# Tuning a minibinder against a Streptomyces DUF7848 protein

The target is a DUF7848 domain-containing protein from Streptomyces: MTIRSVIRMADWTIKGDRTPGASGPVYEVECTTCLEASDADERPRPPEDWALRHTGHNPGHRGYRAIITSFLRVTPAPGNPLHQEAP

The starting minibinder is: EKIIKSKWEILKDGKIIFIAEVEFKGKKYKLYIEFDKNNKPIAAPVTSTEGNAEDFEIKFKAPVILKQ

A model of the two together, with the target as the first chain:
């Protein structure tokens, strides 16, 4: 008996990860002049403070990209062949 | 609350990648999801310059690979 693979389009749900222990959003900034970046931090202020200090040490480096990373959970939606009904 | 555009690819090793630009509550997000060879979603970071995604909830379509 030969096992075959079939590709099927399926429905998925993606939403904020609220499981116990899940990380909240993290914040970082990146200097668009030299591409150095702050550490990621769960608080928005430390990356902003890093940018202020970075410009203080590099007065021509004034542009920054703010990046917010959120963590999501992906689960099969009803109708997905991988969906498991809750008890 | 809508997918602006999306694409998916099946990689040589059988992984599936889903990439999307999403508008949710007036903010734009870039979504990248990787599924392993068993259709299990690998961690799905979403990035934005406009806000966090803690309230995020949307549905999307992506392929699954099923054994017969």
């Amino acid at each position: 008996m030969t096992i075959r693979s079939v590709i099927r389009m399926a429905d998925w749900t993606i939403k904020g990860d609220r499981t116990p222990g899940a990380s909240g959003p993290v914040y970082e900034v990146e200097c668009t002049t030299c591409l150095e970046a702050s550490d990621a931090d769960e608080r928005p202020r430390p990356p902003e403070d890093w940018a202020l200090r970075h410009t203080g040490h590099n007065p021509g480096h004034r542009g920054y990209r703010a990046i917010i990373t959120s963590f999501l959970r992906v689960t099969p939606a009803p109708g997905n062949p991988l969906h498991q009904e809750a008890p | 609350e809508k997918i602006i555009k999306s694409k998916w690819e099946i990689l040589k090793d059988g992984k599936i990648i889903f990439i999307a630009e999403v508008e949710f509550k007036g903010k734009k997000y870039k979504l990248y999801i990787e599924f392993d060879k068993n259709n299990k979603p690998i961690a799905a970071p979403v990035t934005s310059t406009e806000g966090n995604a803690e309230d995020f909830e949307i549905k999307f379509k992506a392929p699954v690979i099923l054994k017969q």

All structures and binding effects here are computed predictions, and none has been tested experimentally.

## The binder's strands and neighboring loops

The binder's loop residue P41 rests against target W12 and V74. How would P41A change the interaction? It likely wouldn't, so the parent sequence stays. Alanine keeps only the V74 contact, while binder A62 gains a backbone hydrogen bond to target W12, perhaps compensating.

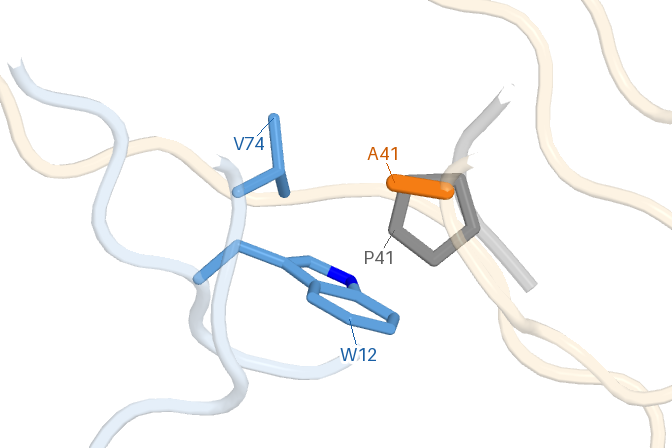
P41A beside target W12 and V74, with the old side chain gray, the new one orange and target residues blue. Each close-up shows one of several predicted models, with close polar atoms joined by dashes; the description keeps to bonds found in a majority of the models.

In the binder's fourth strand, V46 and S48 pair backbones with target S70 and I68, while loop residue E54 meets target R18 and P25. What is the impact of V46N, S48M and E54V together? Predicted binding is unaffected, and the swaps are dropped. The strand slides to pair with target L72 and S70, apparently an equivalent arrangement, and the valine only grazes target R18.

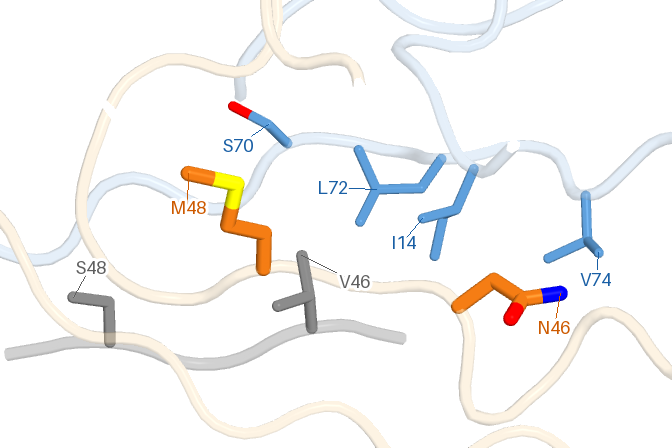
V46N and S48M near target I14, S70, L72 and V74, with the old binder overlaid on the new pose.

K61, in the binder's fifth strand, forms a salt bridge with target D11. Does K61R make the binder less sticky? No, it is modeled as equally sticky, and lysine stays. Arginine adds contact with target M9 but preserves the charge pairing, which may be why little changes.

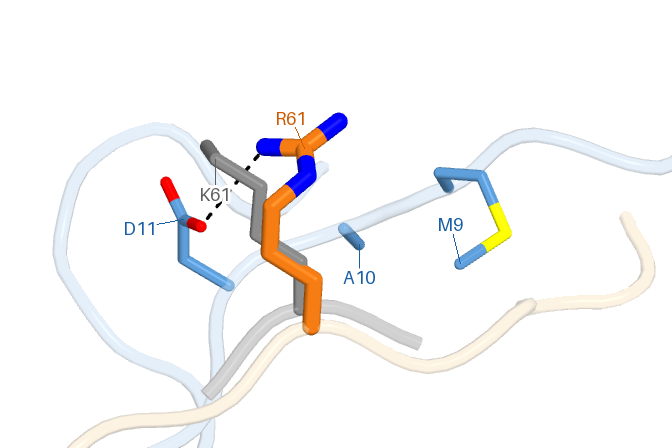
K61R beside target M9, A10 and D11.

Along that strand, K59 skims target W12 and T13, while V64 and L66 pair with target R8 and V6. Would ordering K59G, V64M and L66G give a better binder? No, an equivalent one is predicted, so none is kept. Methionine reaches target P81 and L82, and G66 pairs with target S5. The longer side chain may offset the lost leucine packing.

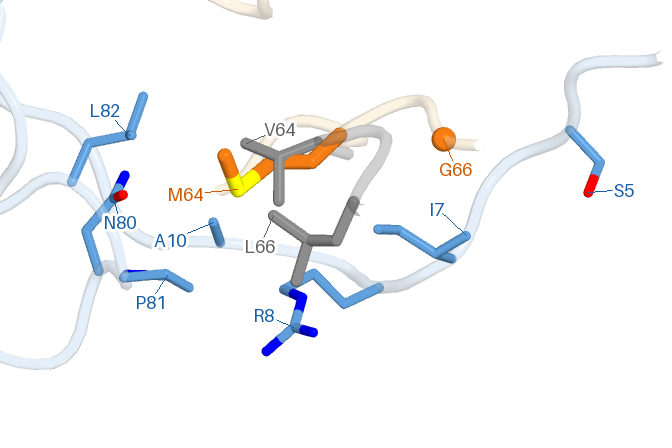
V64M and L66G among target S5, R8, P81 and L82.

The binder's loop residue G51 brushes target I68. How would G51L change the interaction? Probably not at all, and glycine stays. Leucine leans on target S70, but binder V46 loses its packing there and A53 its hydrogen bond, suggesting an even trade.

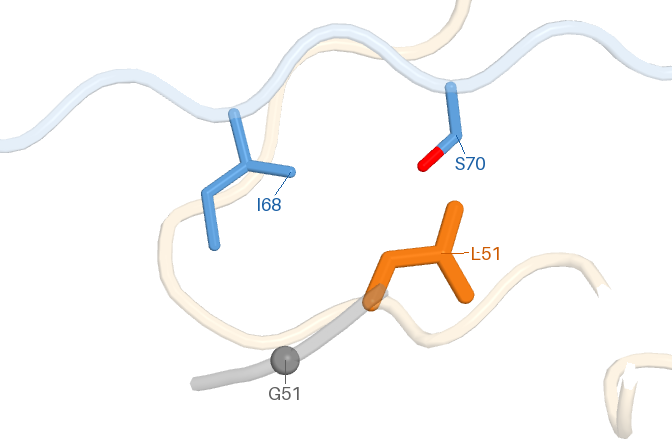
G51L beside target I68 and S70.

Binder P45, in the fourth strand, hardly reaches target T69 and S70, and loop residue N52 lies against target P25. What do P45T and N52P do to binding strength? Predicted strength increases, and this variant becomes the parent sequence. Threonine meets target T69 and F71, while proline nestles among target P25, Y27 and I68. Threonine generally suits strands and proline can stiffen loops, so either could be responsible.

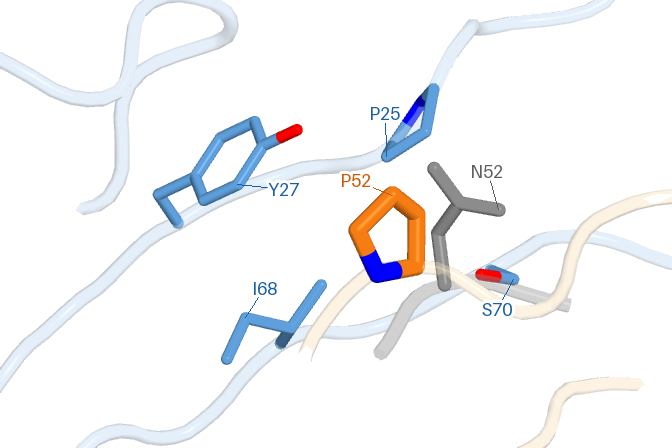
N52P among target P25, Y27, I68 and S70.

The binder's loop residue D55 forms a salt bridge with target R18, and its terminal Q68 pairs with target R4. Do D55P and Q68N make it less sticky? Yes, far less in the prediction, and both are discarded. Asparagine keeps the pairing, but proline makes no steady contact, and binder F56 loses its hold on target G16 and L72. Proline may be distorting the loop.

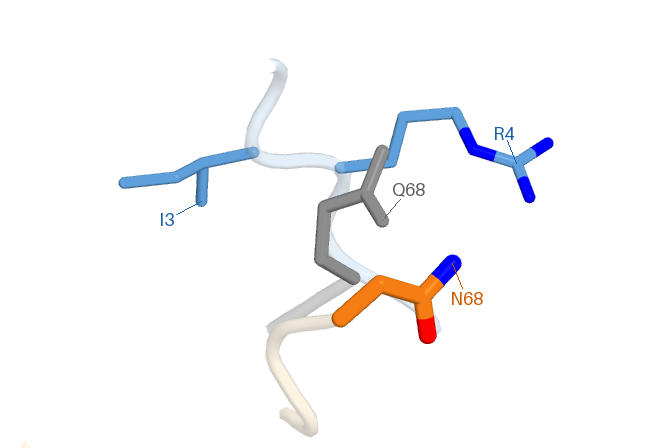
Q68N beside target I3 and R4.

## Side chains along the paired strands

Binder V46 pairs with target S70 and touches target L72. Would ordering V46I give a better binder? No, a worse one is predicted, so it is dropped. Isoleucine keeps both contacts and presses against S70, while binder P52 loses target Y27. The added bulk may fit poorly here.

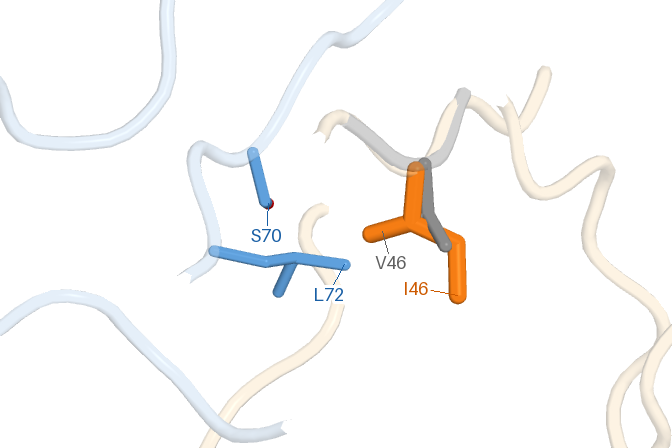
V46I beside target S70 and L72.

Binder G51 sits near target I68, while L66 pairs with target V6 and lies against target R8 and P81. How would G51E and L66Y change the interaction? They are expected to weaken it, and neither is kept. Glutamate finds no new partner, and tyrosine loses the R8 contact. The ring may fit less well than leucine, though the swaps cannot be separated.

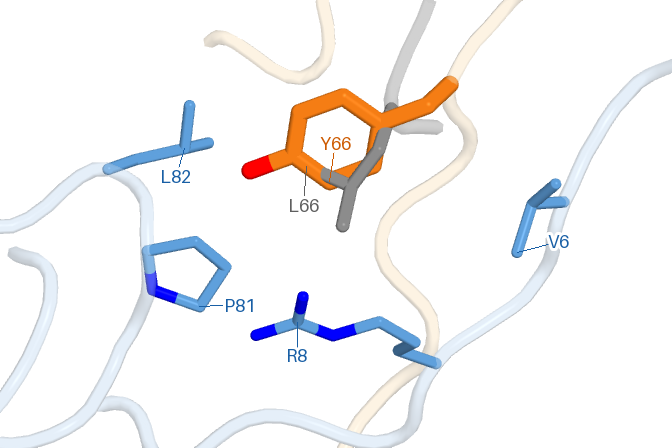
L66Y among target V6, R8, P81 and L82.

P63, in the binder's fifth strand, rests on target M9. What is the impact of P63Y? Predicted binding strength falls sharply, so proline stays. Tyrosine touches target I7 and M9, but binder W8, N39 and P52 lose target I7, L82 and Y27, respectively. The large ring may displace W8, or proline's rigidity may matter.

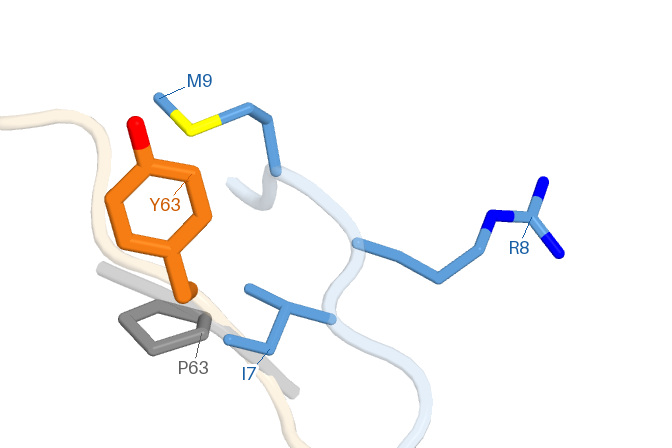
P63Y beside target I7, R8 and M9.

Binder V46 still faces target S70 and L72. Does V46A make the binder less sticky? No, it is predicted to be stickier, and the swap joins the parent sequence. Alanine keeps the S70 pairing and L72 contact. Binder F35 regains target V74, although some contacts elsewhere disappear. Together with V46I, this suggests that a small side chain lets the strands settle more comfortably.

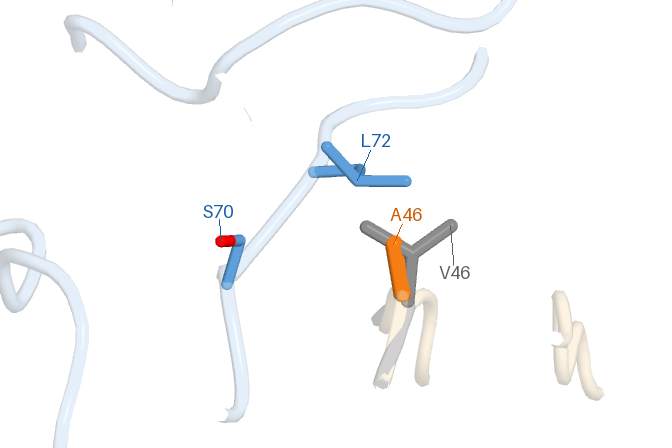
V46A beside target S70 and L72.

In the binder's loop, T49 grazes target A66 and I68, and F56 bonds to target G16's backbone and touches target L72. Binder K59 only skims target W12 and T13. Would ordering T49S, F56L and K59R give a better binder? Yes, the prediction improves, and all three carry forward. Serine settles against A66, leucine keeps the G16 bond while trading L72 for target I14, and arginine hydrogen-bonds to T13 and reaches target A77. Any of these could contribute.

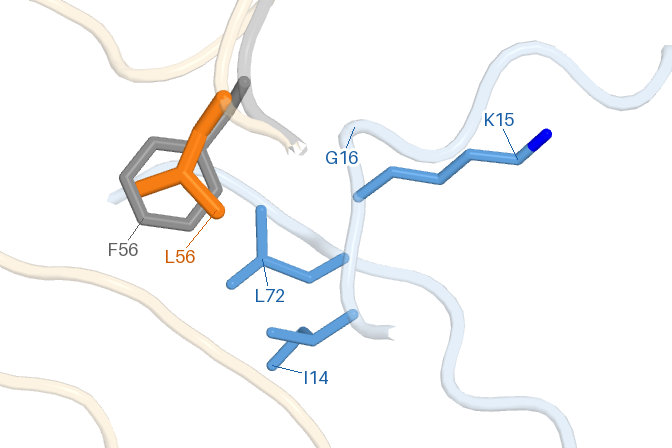
F56L among target I14, K15, G16 and L72.

F35, in the binder's third strand, covers target W12 and V74, while binder S49 touches target A66. How would F35L and S49T change the interaction? They would weaken it in the model, and both are dropped. Leucine reaches only W12, threonine loosens at A66, and binder L31, P41 and F60 each lose a hydrophobic contact. The aromatic ring may support that cluster, though the threonine could also matter.

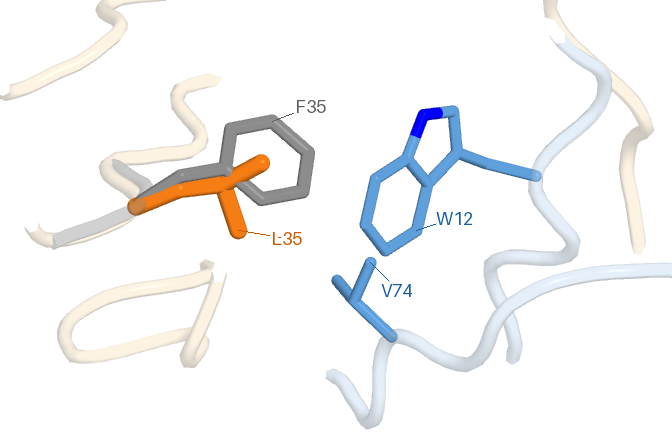
F35L beside target W12 and V74.

Binder I33, also in the third strand, touches target I14 and V74. Binder T45 meets target T69 and F71, and binder P52 meets target P25 and I68. What is the impact of I33V, T45V and P52N? Predicted strength is unaffected, so the parent sequence stands. The valines retain only V74 and F71, respectively, while asparagine hydrogen-bonds to target Y27, possibly making up for lost packing.

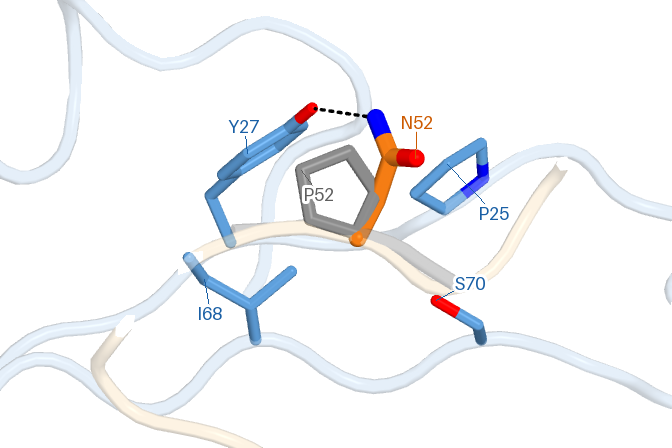
P52N among target P25, Y27, I68 and S70.

Binder S48 pairs its backbone with target I68. Does S48K make the binder less sticky? Yes, according to the prediction, so serine stays. Lysine keeps the same pairing, and the contacts do not explain the decline.

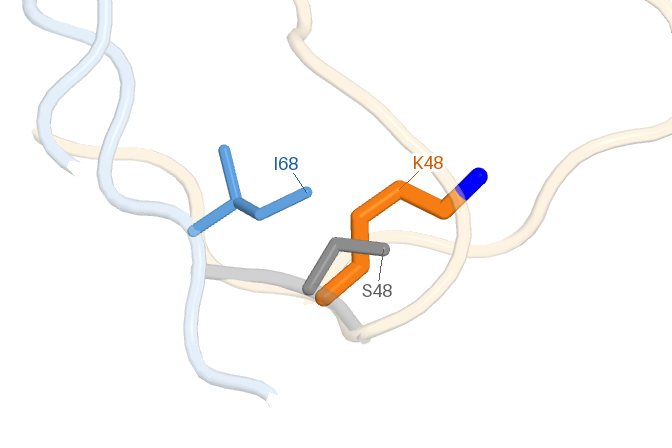
S48K beside target I68.

## Around the target's charged side chains

Binder K61 still holds its salt bridge with target D11. Would ordering K61N give a better binder? No, an equivalent one is expected, and lysine remains. Asparagine hydrogen-bonds to target D11 and the target A10 backbone, and touches target M9. Neutral polar contacts can apparently replace the charge pair.

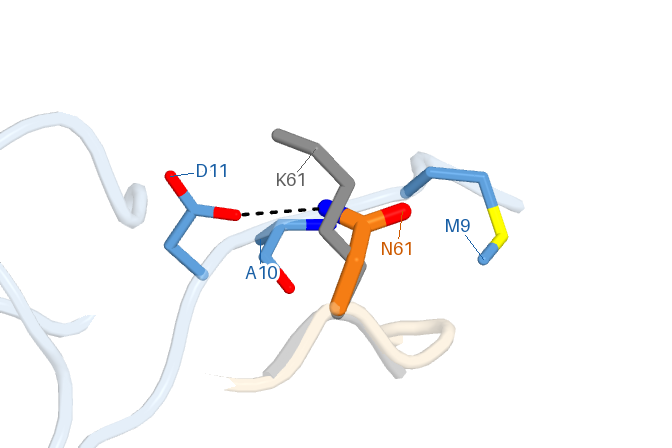
K61N beside target M9, A10 and D11.

Binder D55 pairs its charge with target R18. How would D55W change the interaction? It likely wouldn't, and the swap is set aside. Tryptophan lies against R18, as aromatic rings often do with arginine. This hints that the earlier D55P variant suffers from more than a missing salt bridge.

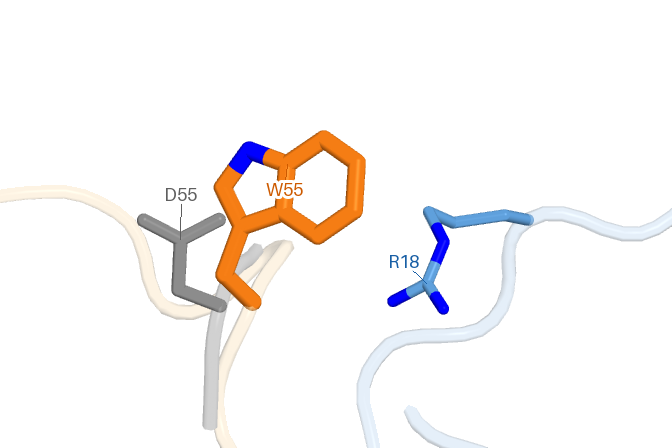
D55W beside target R18.

Binder E54 makes a backbone hydrogen bond to target R18 and touches target P25. What does E54Y do to binding strength? The prediction is unchanged, and glutamate stays. Tyrosine keeps the P25 contact without the hydrogen bond, suggesting that the bond is dispensable.

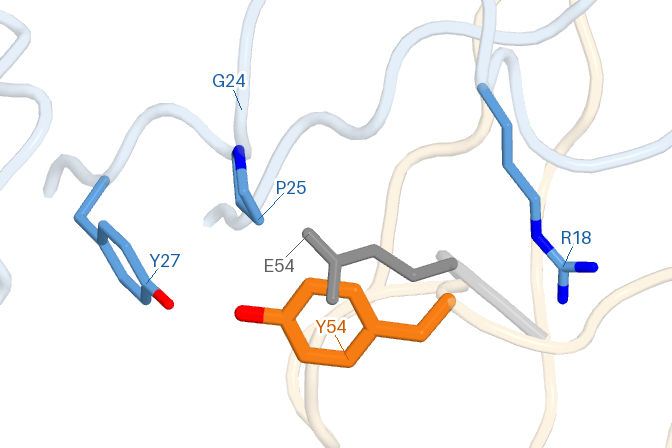
E54Y among target R18, G24, P25 and Y27.

Binder L56 touches target I14 and pairs with target G16, while binder E57 lies along target K15. Do L56P and E57D make the binder less sticky? No, it is modeled as equally sticky, and neither is adopted. Proline loses the backbone bond but rests against K15 and G16, while aspartate forms a salt bridge with K15 that may balance the loss.

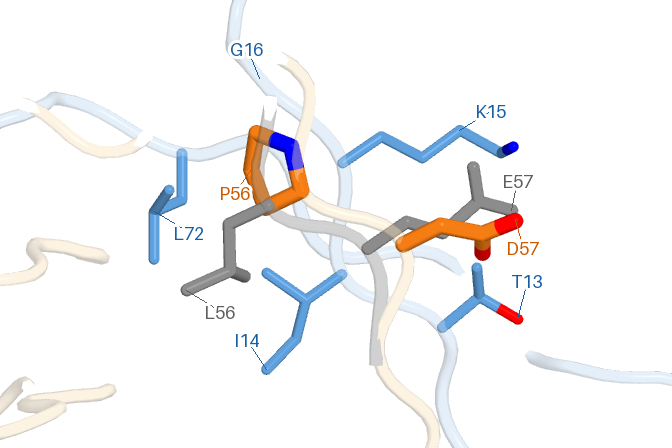
L56P and E57D near target I14, K15 and G16.

## The whole interface

The best design carries P45T, V46A, T49S, N52P, F56L and K59R. It is predicted to bind far better than the start, with a confidently modeled interface: EKIIKSKWEILKDGKIIFIAEVEFKGKKYKLYIEFDKNNKPIAATATSSEGPAEDLEIRFKAPVILKQ

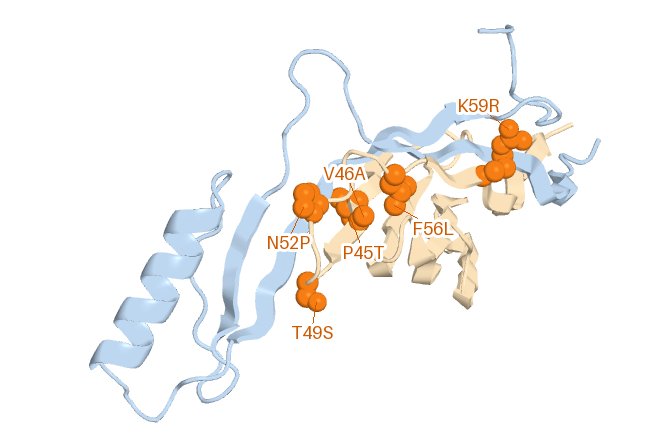
The final complex, with the target pale blue, the binder pale orange and side chains changed from the start as orange spheres.

The predictions favor a binder that pairs backbones with two stretches of the target: binder positions 44 to 48 alongside target I68 to L72, and binder positions 56 to 68 alongside target R4 to G16. Hydrophobic side chains at binder L31, I33, F35 and F60 cover target W12, I14 and V74.

The clearest preference is for a small residue at binder position 46, where alanine alone improves predicted binding. The binder's T45 with P52, and S49 with L56 and R59, are favored as groups. There is more freedom opposite the target's charges: binder position 61 accepts lysine, arginine or asparagine, and positions 54 and 55 each tolerate an aromatic ring.

The predictions argue against isoleucine at binder position 46, lysine at 48 and especially tyrosine in place of P63. They also disfavor F35L with S49T, G51E with L66Y and, strongly, D55P with Q68N.